# A nanobody against a bacterial YcfA family protein

The target is a bacterial YcfA family protein.

Target sequence: MSPRLPNITAKEAASAFAKAGFKLVGQRGSHARMKNAEGVQIVIPMHTGDIKRPLLKAAIKQAGLTETEFRKLL

Starting nanobody, numbered sequentially along the chain: QVQLQESGGGLVQAGDSLRLSCAASGRTSSLGYMGWFRQAPGKEREFVAASYWLTQYADSVKGRFTISRNNAKNTVYLQMNSLKPEDTAVYYCVAADKDGDVEISRPSDYDYWGQGTQVTVSS

Structure prediction before any mutation:
Amino acid sequence: MSPRLPNITAKEAASAFAKAGFKLVGQRGSHARMKNAEGVQIVIPMHTGDIKRPLLKAAIKQAGLTETEFRKLL
Amino acid sequence: QVQLQESGGGLVQAGDSLRLSCAASGRTSSLGYMGWFRQAPGKEREFVAASYWLTQYADSVKGRFTISRNNAKNTVYLQMNSLKPEDTAVYYCVAADKDGDVEISRPSDYDYWGQGTQVTVSS
């Protein structure tokens, strides 16, 4: 099994989620919340540098996407 | 603690552009989101745009308005292109402390408000 998910920043991840229909709705501290039209909500930790891979994978799963689907939005 | 001062409002014709500025002073290092709300006569205050780590616009202005920030000057700008009569409103600069929990479109979650600047778009 090979890794398919590149290292990306939180802003790059948020841009990809925007392409999947998610919009920023709020933020608590460094944690941004995005929501799509169906009411699905995800959380993205906003820090300098690349988002930690386990956090990115959790956000992708919360969004209801496969990693393959998410990668196509980068 | 933090004071916000808007400038750049005025009377323009439909299709024109206008740029609003908002300068923050005081303990500006505590600020997270900065942005803009507007209120037309007889209507509720309406979210326009806000920016911090991420940027969001109201659907009604997306593609026409651009928010930008100069963090070194603690200033936020709103470039308003392709203005329409329905954009007529008092525009308020807003800011929220970075420690707070912010729903980006909720007026009561913003800690600081400017006095407002009138934008009037005639047809």

All structures and effects described here are computational predictions about the interface, not measurements.

## CDR2 and CDR3

The first variant is Leu54Met, in the binder's CDR2, where leucine packs against target Ala14, Leu24 and Met46. Honestly, the mutant looks like a wash for predicted binding. Methionine keeps those partners and adds target Met34, so one flexible hydrophobic side chain seems to stand in for another. The starting design remains the running best.

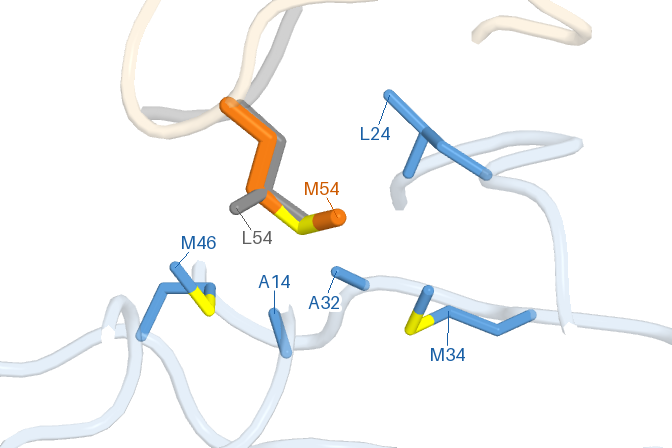
Leu54Met beside target Ala14, Leu24, Met34 and Met46, with the old side chain gray, the new one orange and target residues blue. These views use one predicted model apiece and draw its polar contacts as dashes; the discussion ignores those that don't recur across predictions.

The next variant combines Leu54Gln with Asp101Gly and Ile104Phe in CDR3. Besides the hydrophobic contacts of Leu54, this involves the salt bridges from Asp101 to target Arg28 and Arg33, and the packing of Ile104 on target Leu24 and Val25. The predicted complex is likely looser than with the running best. No reliable binding arrangement emerges, and the cost cannot be divided among the mutations.

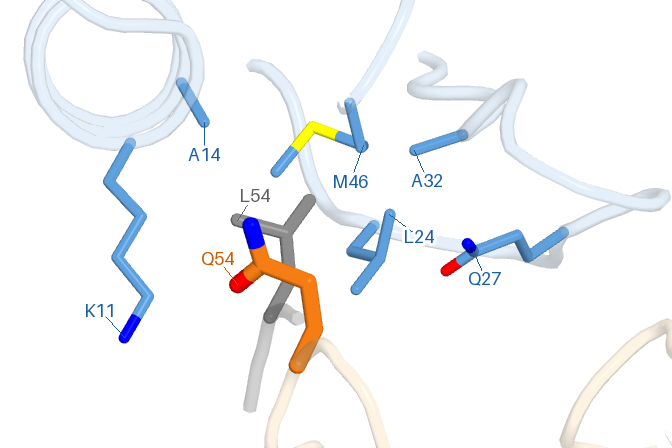
Leu54Gln with target Ala14, Leu24, Met46 and nearby residues.

Thr55Trp, Asp101Leu and Ile104Tyr come together. Thr55, in CDR2, has no lasting contact with the target, whereas Asp101 pairs with its arginines and Ile104 rests on its Leu24 and Val25. This mutant is predicted to bind less avidly than the running best. Its placement is uncertain; lost charge pairing and added bulk are both possible causes.

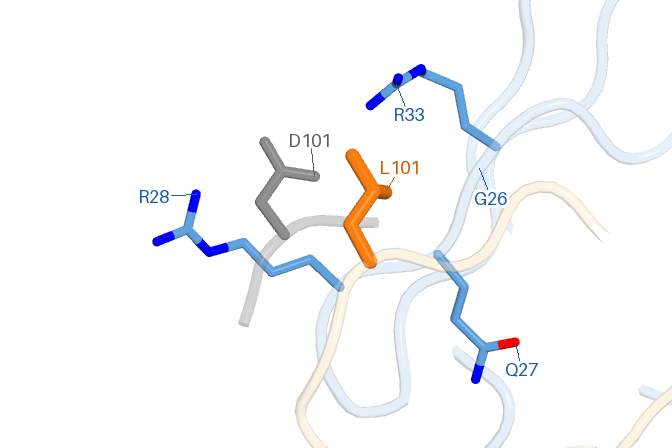
Asp101Leu with target Gly26, Gln27, Arg28 and Arg33.

Thr55Phe alone puts a ring at that non-contacting CDR2 position. Its predicted status: affinity retained from the running best, which stays in place. Phenylalanine finds no steady partner either, and binder Trp53 loses its contact with target His47. A larger hydrophobic group apparently earns nothing without a surface to cover.

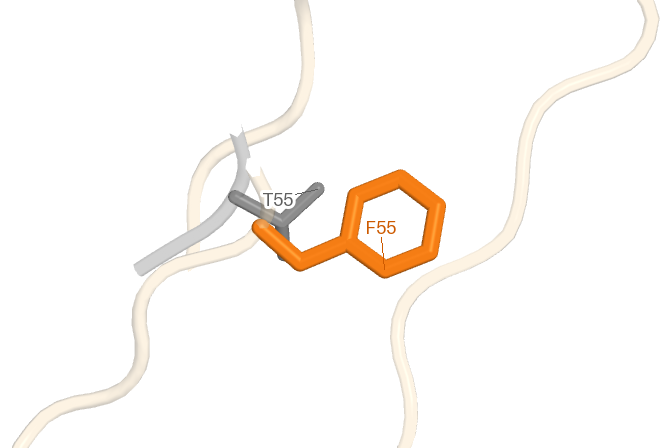
Thr55Phe, with no target residue near enough to be drawn.

Lys98Leu, Gly100Arg and Val102Ile all fall in CDR3. Lys98 grazes target Gly29, Gly100 brushes target Gln27 through Gly29, and Val102 shares a backbone hydrogen bond with target Gln27. Once these are made, the binder is expected to grip about as tightly as the running best, and they are not kept. Leu98 makes no lasting contact, Arg100 only skims target Gln27, and Ile102 preserves the hydrogen bond, as fits an interaction between main-chain atoms.

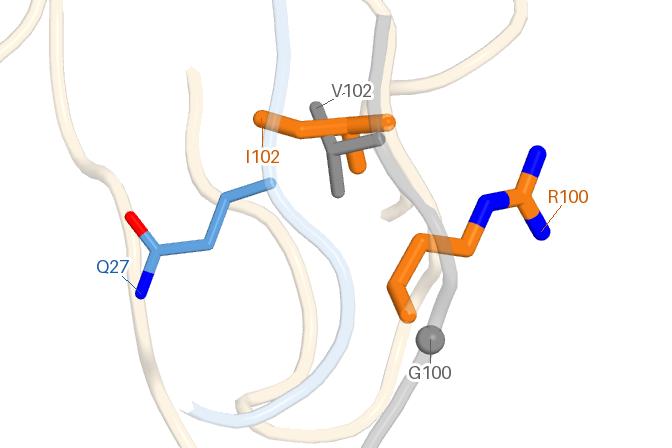
Val102Ile and Gly100Arg with target Gln27.

Ile104Tyr now appears alone. The isoleucine packs on target Leu24 and Val25 and pairs its backbone with that of Val25, on a target strand. What this variant does to predicted binding, relative to the running best, is reduce it. The model cannot place the binder with confidence. A bulky ring may obstruct the close approach that backbone pairing needs, which could also contribute in the earlier variants with an aromatic residue here.

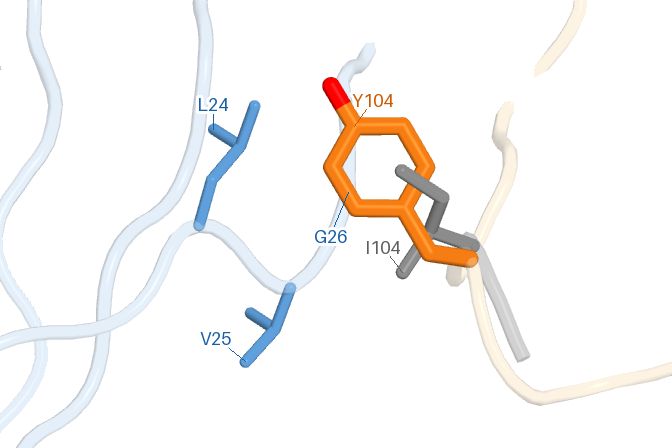
Ile104Tyr with target Leu24, Val25 and Gly26.

Gln56Tyr replaces a CDR2 side chain that lies against target Lys23 and Leu24. In the prediction, this mutant looks like a step backward. There is no dependable pose to inspect, but a rigid ring may fit this stretch of strand less well than a slender, flexible side chain.

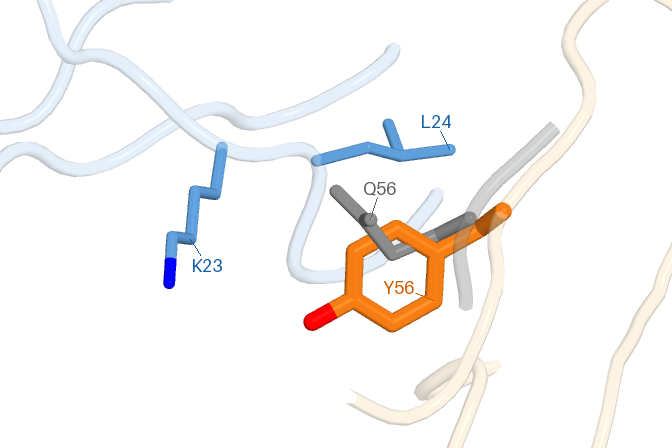
Gln56Tyr with target Lys23 and Leu24.

Asp101Tyr removes the binder carboxylate that bridges target Arg28 and Arg33. The modelled complex is likely no tighter or looser than with the running best, so aspartate stays. Tyrosine packs on target Gln27 and Arg28 and hydrogen-bonds to Arg33. These contacts seem to offset the lost salt bridges, suggesting that a negative charge is not essential here.

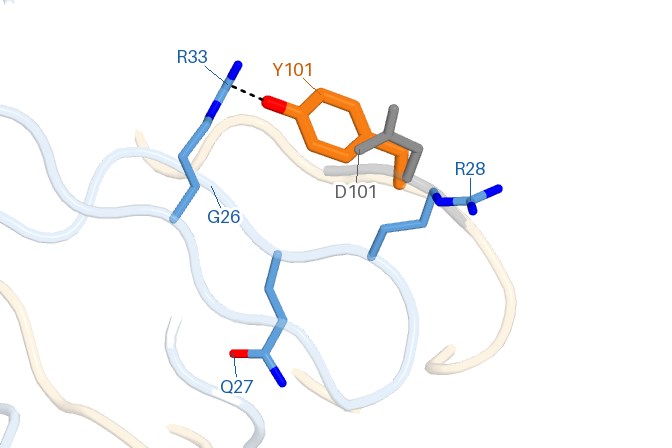
Asp101Tyr with target Gly26, Gln27, Arg28 and Arg33.

Leu54Asp and Gly100Ser change the leucine on the target's hydrophobic patch and the glycine skimming target Gln27 through Gly29. By prediction, the mutant should bind about as the running best does, and it is not carried forward.

Asp54 keeps only target Leu24, while Ser100 gains hydrogen bonds involving the backbone, to target Gln27 and Gly29. Binder Tyr33 trades target Leu24 for Gly26, and binder Trp53 trades target His47 for Gln27. Gains in CDR3 may balance losses in CDR2, though neither mutation is tested alone.

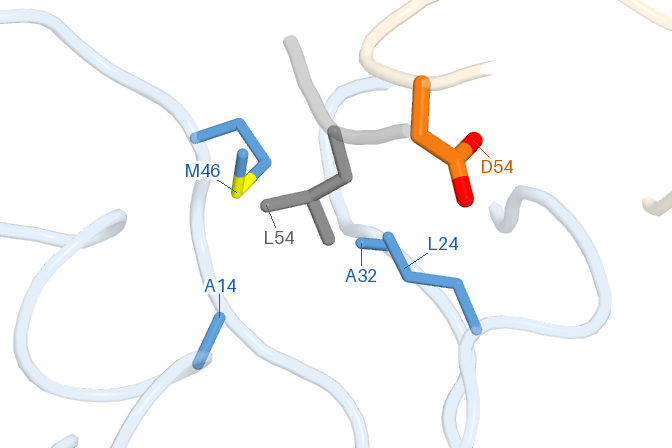
Leu54Asp with target Ala14, Leu24, Ala32 and Met46.

Leu54Glu, by itself, substitutes another acid for the leucine touching target Ala14, Leu24 and Met46. Its predicted status: affinity diminished versus the running best. No convincing complex forms in the model. Burying a charge among nonpolar groups is probably costly; the shorter aspartate may have avoided some of that cost, or been helped by Ser100.

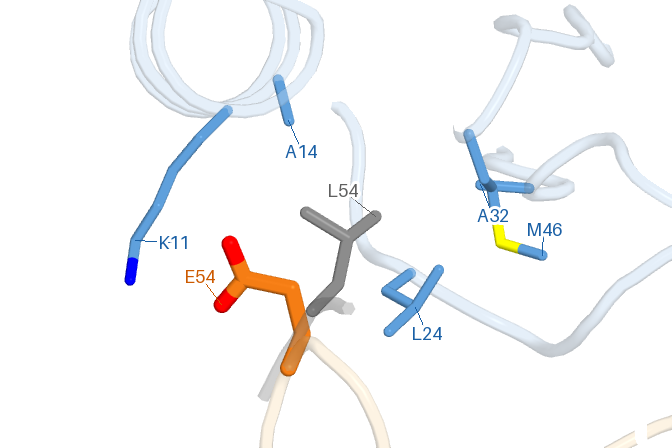
Leu54Glu with target Lys11, Ala14, Leu24, Ala32 and Met46.

Trp53Arg and Asp59Ile both lie in CDR2. The tryptophan packs on target Met46, His47 and Thr48, and the aspartate forms a salt bridge with target Lys23. With both made, the binder is expected to grip more loosely than the running best. The pose is unresolved. Adding a positive charge and removing a negative one may suit this lysine- and arginine-bearing face poorly, but their separate effects are unknown.

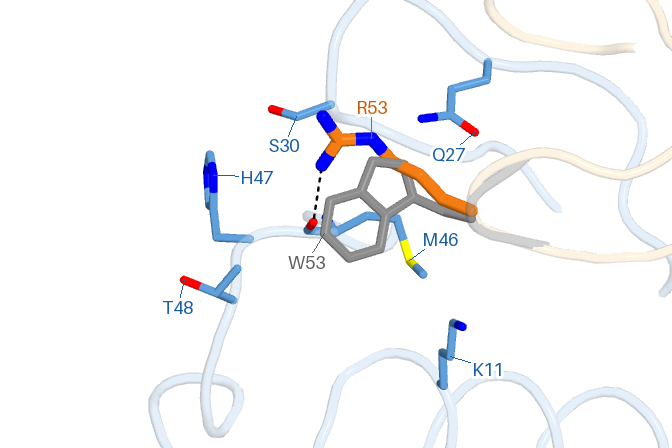
Trp53Arg with target Lys11, Met46, His47, Thr48 and nearby residues.

## CDR1 and the neighboring loops

Tyr33Leu changes the CDR1 residue that packs on target Leu24 and Gln27 and hydrogen-bonds to Gln27. What this variant does to predicted binding is improve it, and it becomes the running best.

Leucine touches target Leu24, Gly26 and Gln27, and the hydrogen bond to Gln27 now involves the backbone. CDR2 resettles: Tyr52 gains target Met46, Trp53 gains target Lys11, Leu54 exchanges target Leu24 and Met46 for Ala18, and Gln56 loses its packing on target Leu24. Removing the long phenolic side chain may let the loops seat better.

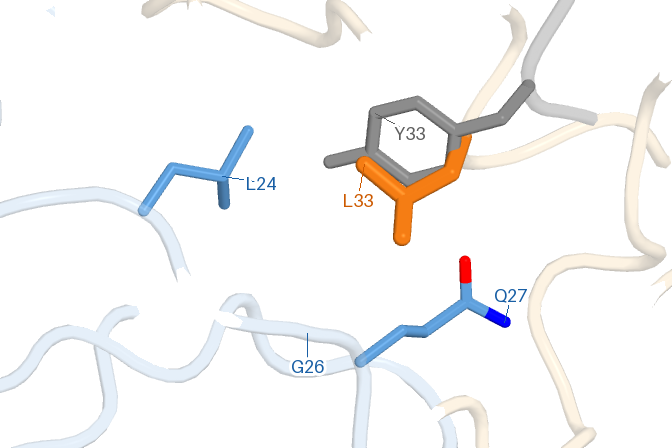
Tyr33Leu with target Leu24, Gly26 and Gln27.

Trp53Gln, Gln56Glu and Ile104Leu are made on the Leu33 design. Here Trp53 packs on target Ala10, Lys11, Pro45 and Met46, Gln56 only brushes target Lys23 and Leu24, and Ile104 still sits on target Leu24 and Val25. This mutant looks like a large improvement in predicted binding and takes over as the running best.

The pose shifts. Gln53 hydrogen-bonds to target Gln27 and the backbone of Met46, and still packs on Met46. Glu56 lies against target Lys23 and Leu24 and hydrogen-bonds to the Leu24 backbone. Leu104 keeps isoleucine's contacts and adds target Gly26. Binder Leu54 regains target Leu24 and Met46, and binder Tyr57 gains a backbone hydrogen bond to target Lys23, while binder Leu33 largely withdraws. The new hydrogen bonds plausibly help, but no single mutation can take the credit.

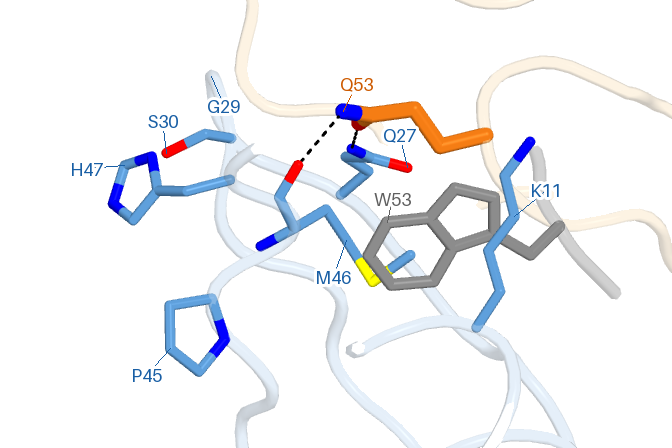
Trp53Gln with target Gln27, Pro45, Met46 and nearby residues.

Leu31Ile and Leu33Phe follow in CDR1. Leu31 has no steady target contact, and Leu33 now only grazes target Gln27. The predicted complex is likely tighter than with the running best, so both mutations are carried forward. Phe33 packs on target Leu24 and Gln27, Ile31 stays out of contact, and binder Leu104 loses target Gly26. The ring may fill space left by the shifted pose, although an indirect contribution from Ile31 cannot be excluded.

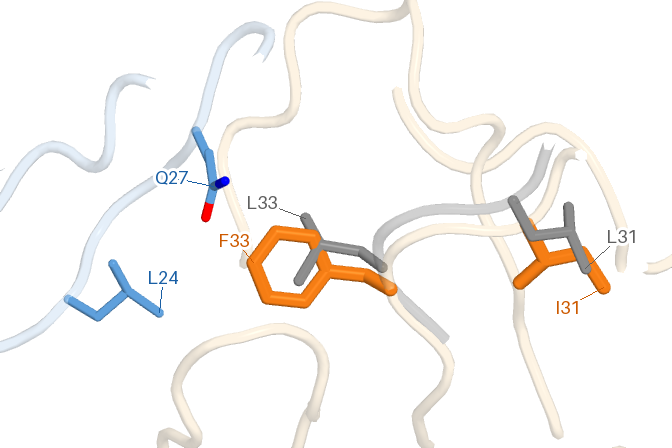
Leu33Phe and Leu31Ile with target Leu24 and Gln27.

## CDR3 and CDR2 along the target's strand

Lys98Gln and Leu104Glu alter a binder lysine that skims target Gly29 and the leucine that packs on target Leu24 and Val25. The mutant is predicted to bind far less avidly than the running best. No trustworthy pose remains. Glu104 is the likelier cause, since it brings a charge to a hydrophobic contact and position 98 tolerated leucine earlier, but the pair is not separated.

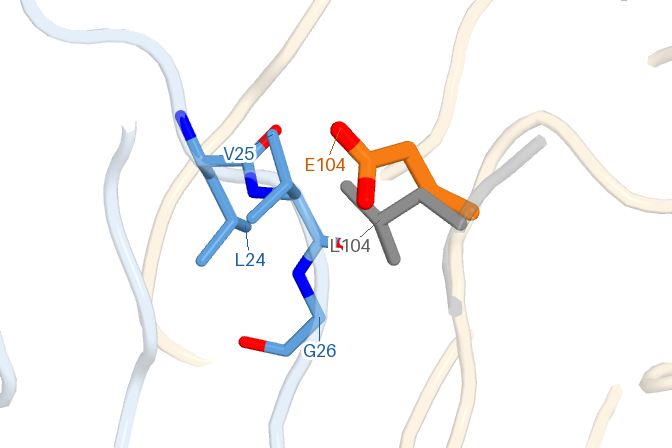
Leu104Glu with target Leu24, Val25 and Gly26.

Leu54Phe and Gly100Leu enlarge two binder residues. Leu54 now packs on target Lys11, Ala14, Leu24 and Met46, while Gly100 lightly touches target Gln27 through Gly29. Their predicted status: affinity greatly diminished versus the running best. Phe54 swaps target Lys11 for Ala32, and Leu100 remains at the margin. These modest contact changes do not explain so large a loss, though crowding or loop strain is possible.

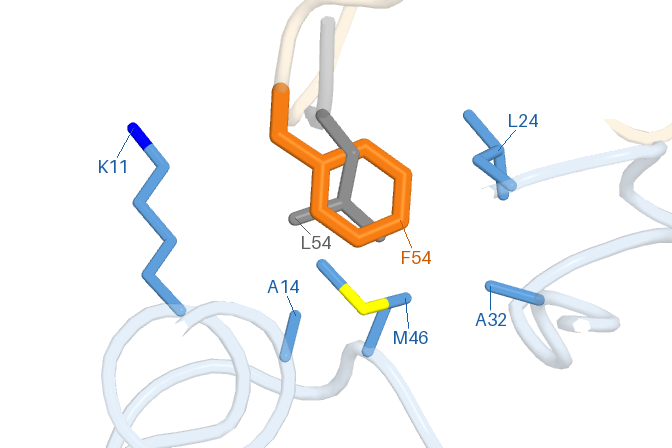
Leu54Phe with target Lys11, Ala14, Leu24, Ala32 and Met46.

Gly100Asp and Asp101Ile move an acid one place along CDR3. Gly100 brushes target Gln27 through Gly29, and Asp101 packs on target Arg28 and forms a salt bridge with Arg33. Once both are made, the binder is expected to grip more loosely than the running best.

Ile101 still packs on target Arg28 but cannot pair with Arg33, and Asp100 only grazes target Gln27 and Gly29. Binder Val102 also loses its backbone hydrogen bond to target Arg33. Unlike the earlier tyrosine, isoleucine offers that arginine no polar partner, which may account for the decline.

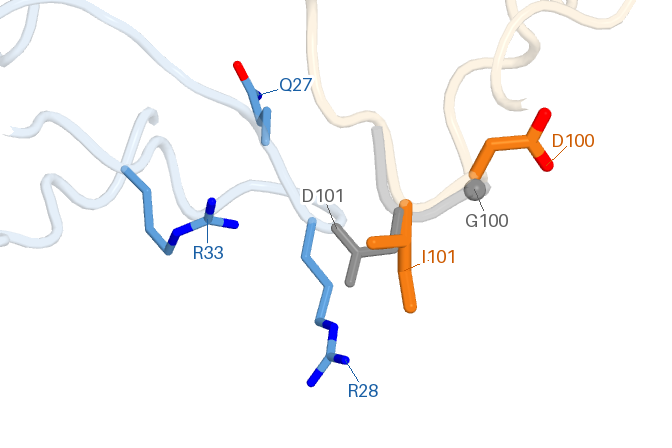
Asp101Ile and Gly100Asp with target Gln27, Arg28 and Arg33.

## What the target asks of a binder

The best design overall carries Leu31Ile, Tyr33Phe, Trp53Gln, Gln56Glu and Ile104Leu. Its interface is modelled with confidence, and its predicted binding is far better than that of the starting nanobody.

Final sequence: QVQLQESGGGLVQAGDSLRLSCAASGRTSSIGFMGWFRQAPGKEREFVAASYQLTEYADSVKGRFTISRNNAKNTVYLQMNSLKPEDTAVYYCVAADKDGDVELSRPSDYDYWGQGTQVTVSS

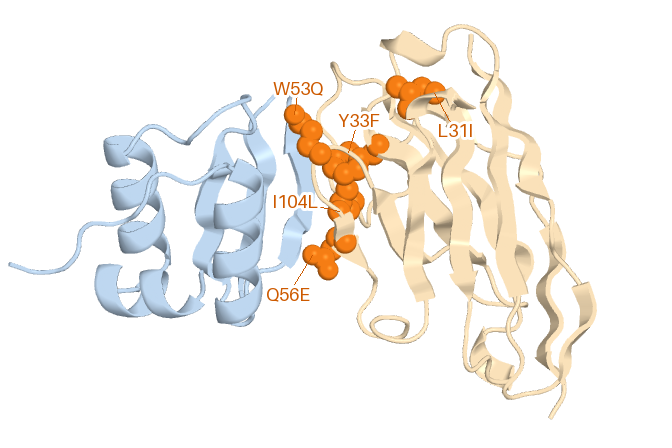
The final complex, with the target pale blue, the binder pale orange and side chains that differ from the start as orange spheres.

The predictions favor a binder that follows the target strand from Lys23 to Arg28. Binder positions 102 and 104 pair their backbones with target Gln27 and Val25. Around target Leu24, the favored side chains are hydrophobic: leucine or isoleucine at binder position 104, leucine at 54 (methionine serves equally in the starting design), and phenylalanine at 33 in the final pose.

Polar groups are favored around this core. Binder Gln53 links target Gln27 to the Met46 backbone, binder Glu56 and Asp59 form salt bridges with target Lys23, and binder Asp101 and Glu103 do so with target Arg33. Position 101 appears to need an acid or another hydrogen-bonding partner. Binder Lys62, in the framework, sits near the like-charged target Lys23, a possible repulsion that no variant tests.

The predictions argue against tyrosine at binder positions 56 and 104 and glutamate at 54. With less certainty, because they come only in combinations, they also disfavor phenylalanine or glutamate at 104, phenylalanine at 54 with leucine at 100, arginine at 53 with loss of Asp59, and glycine or an aliphatic side chain at 101.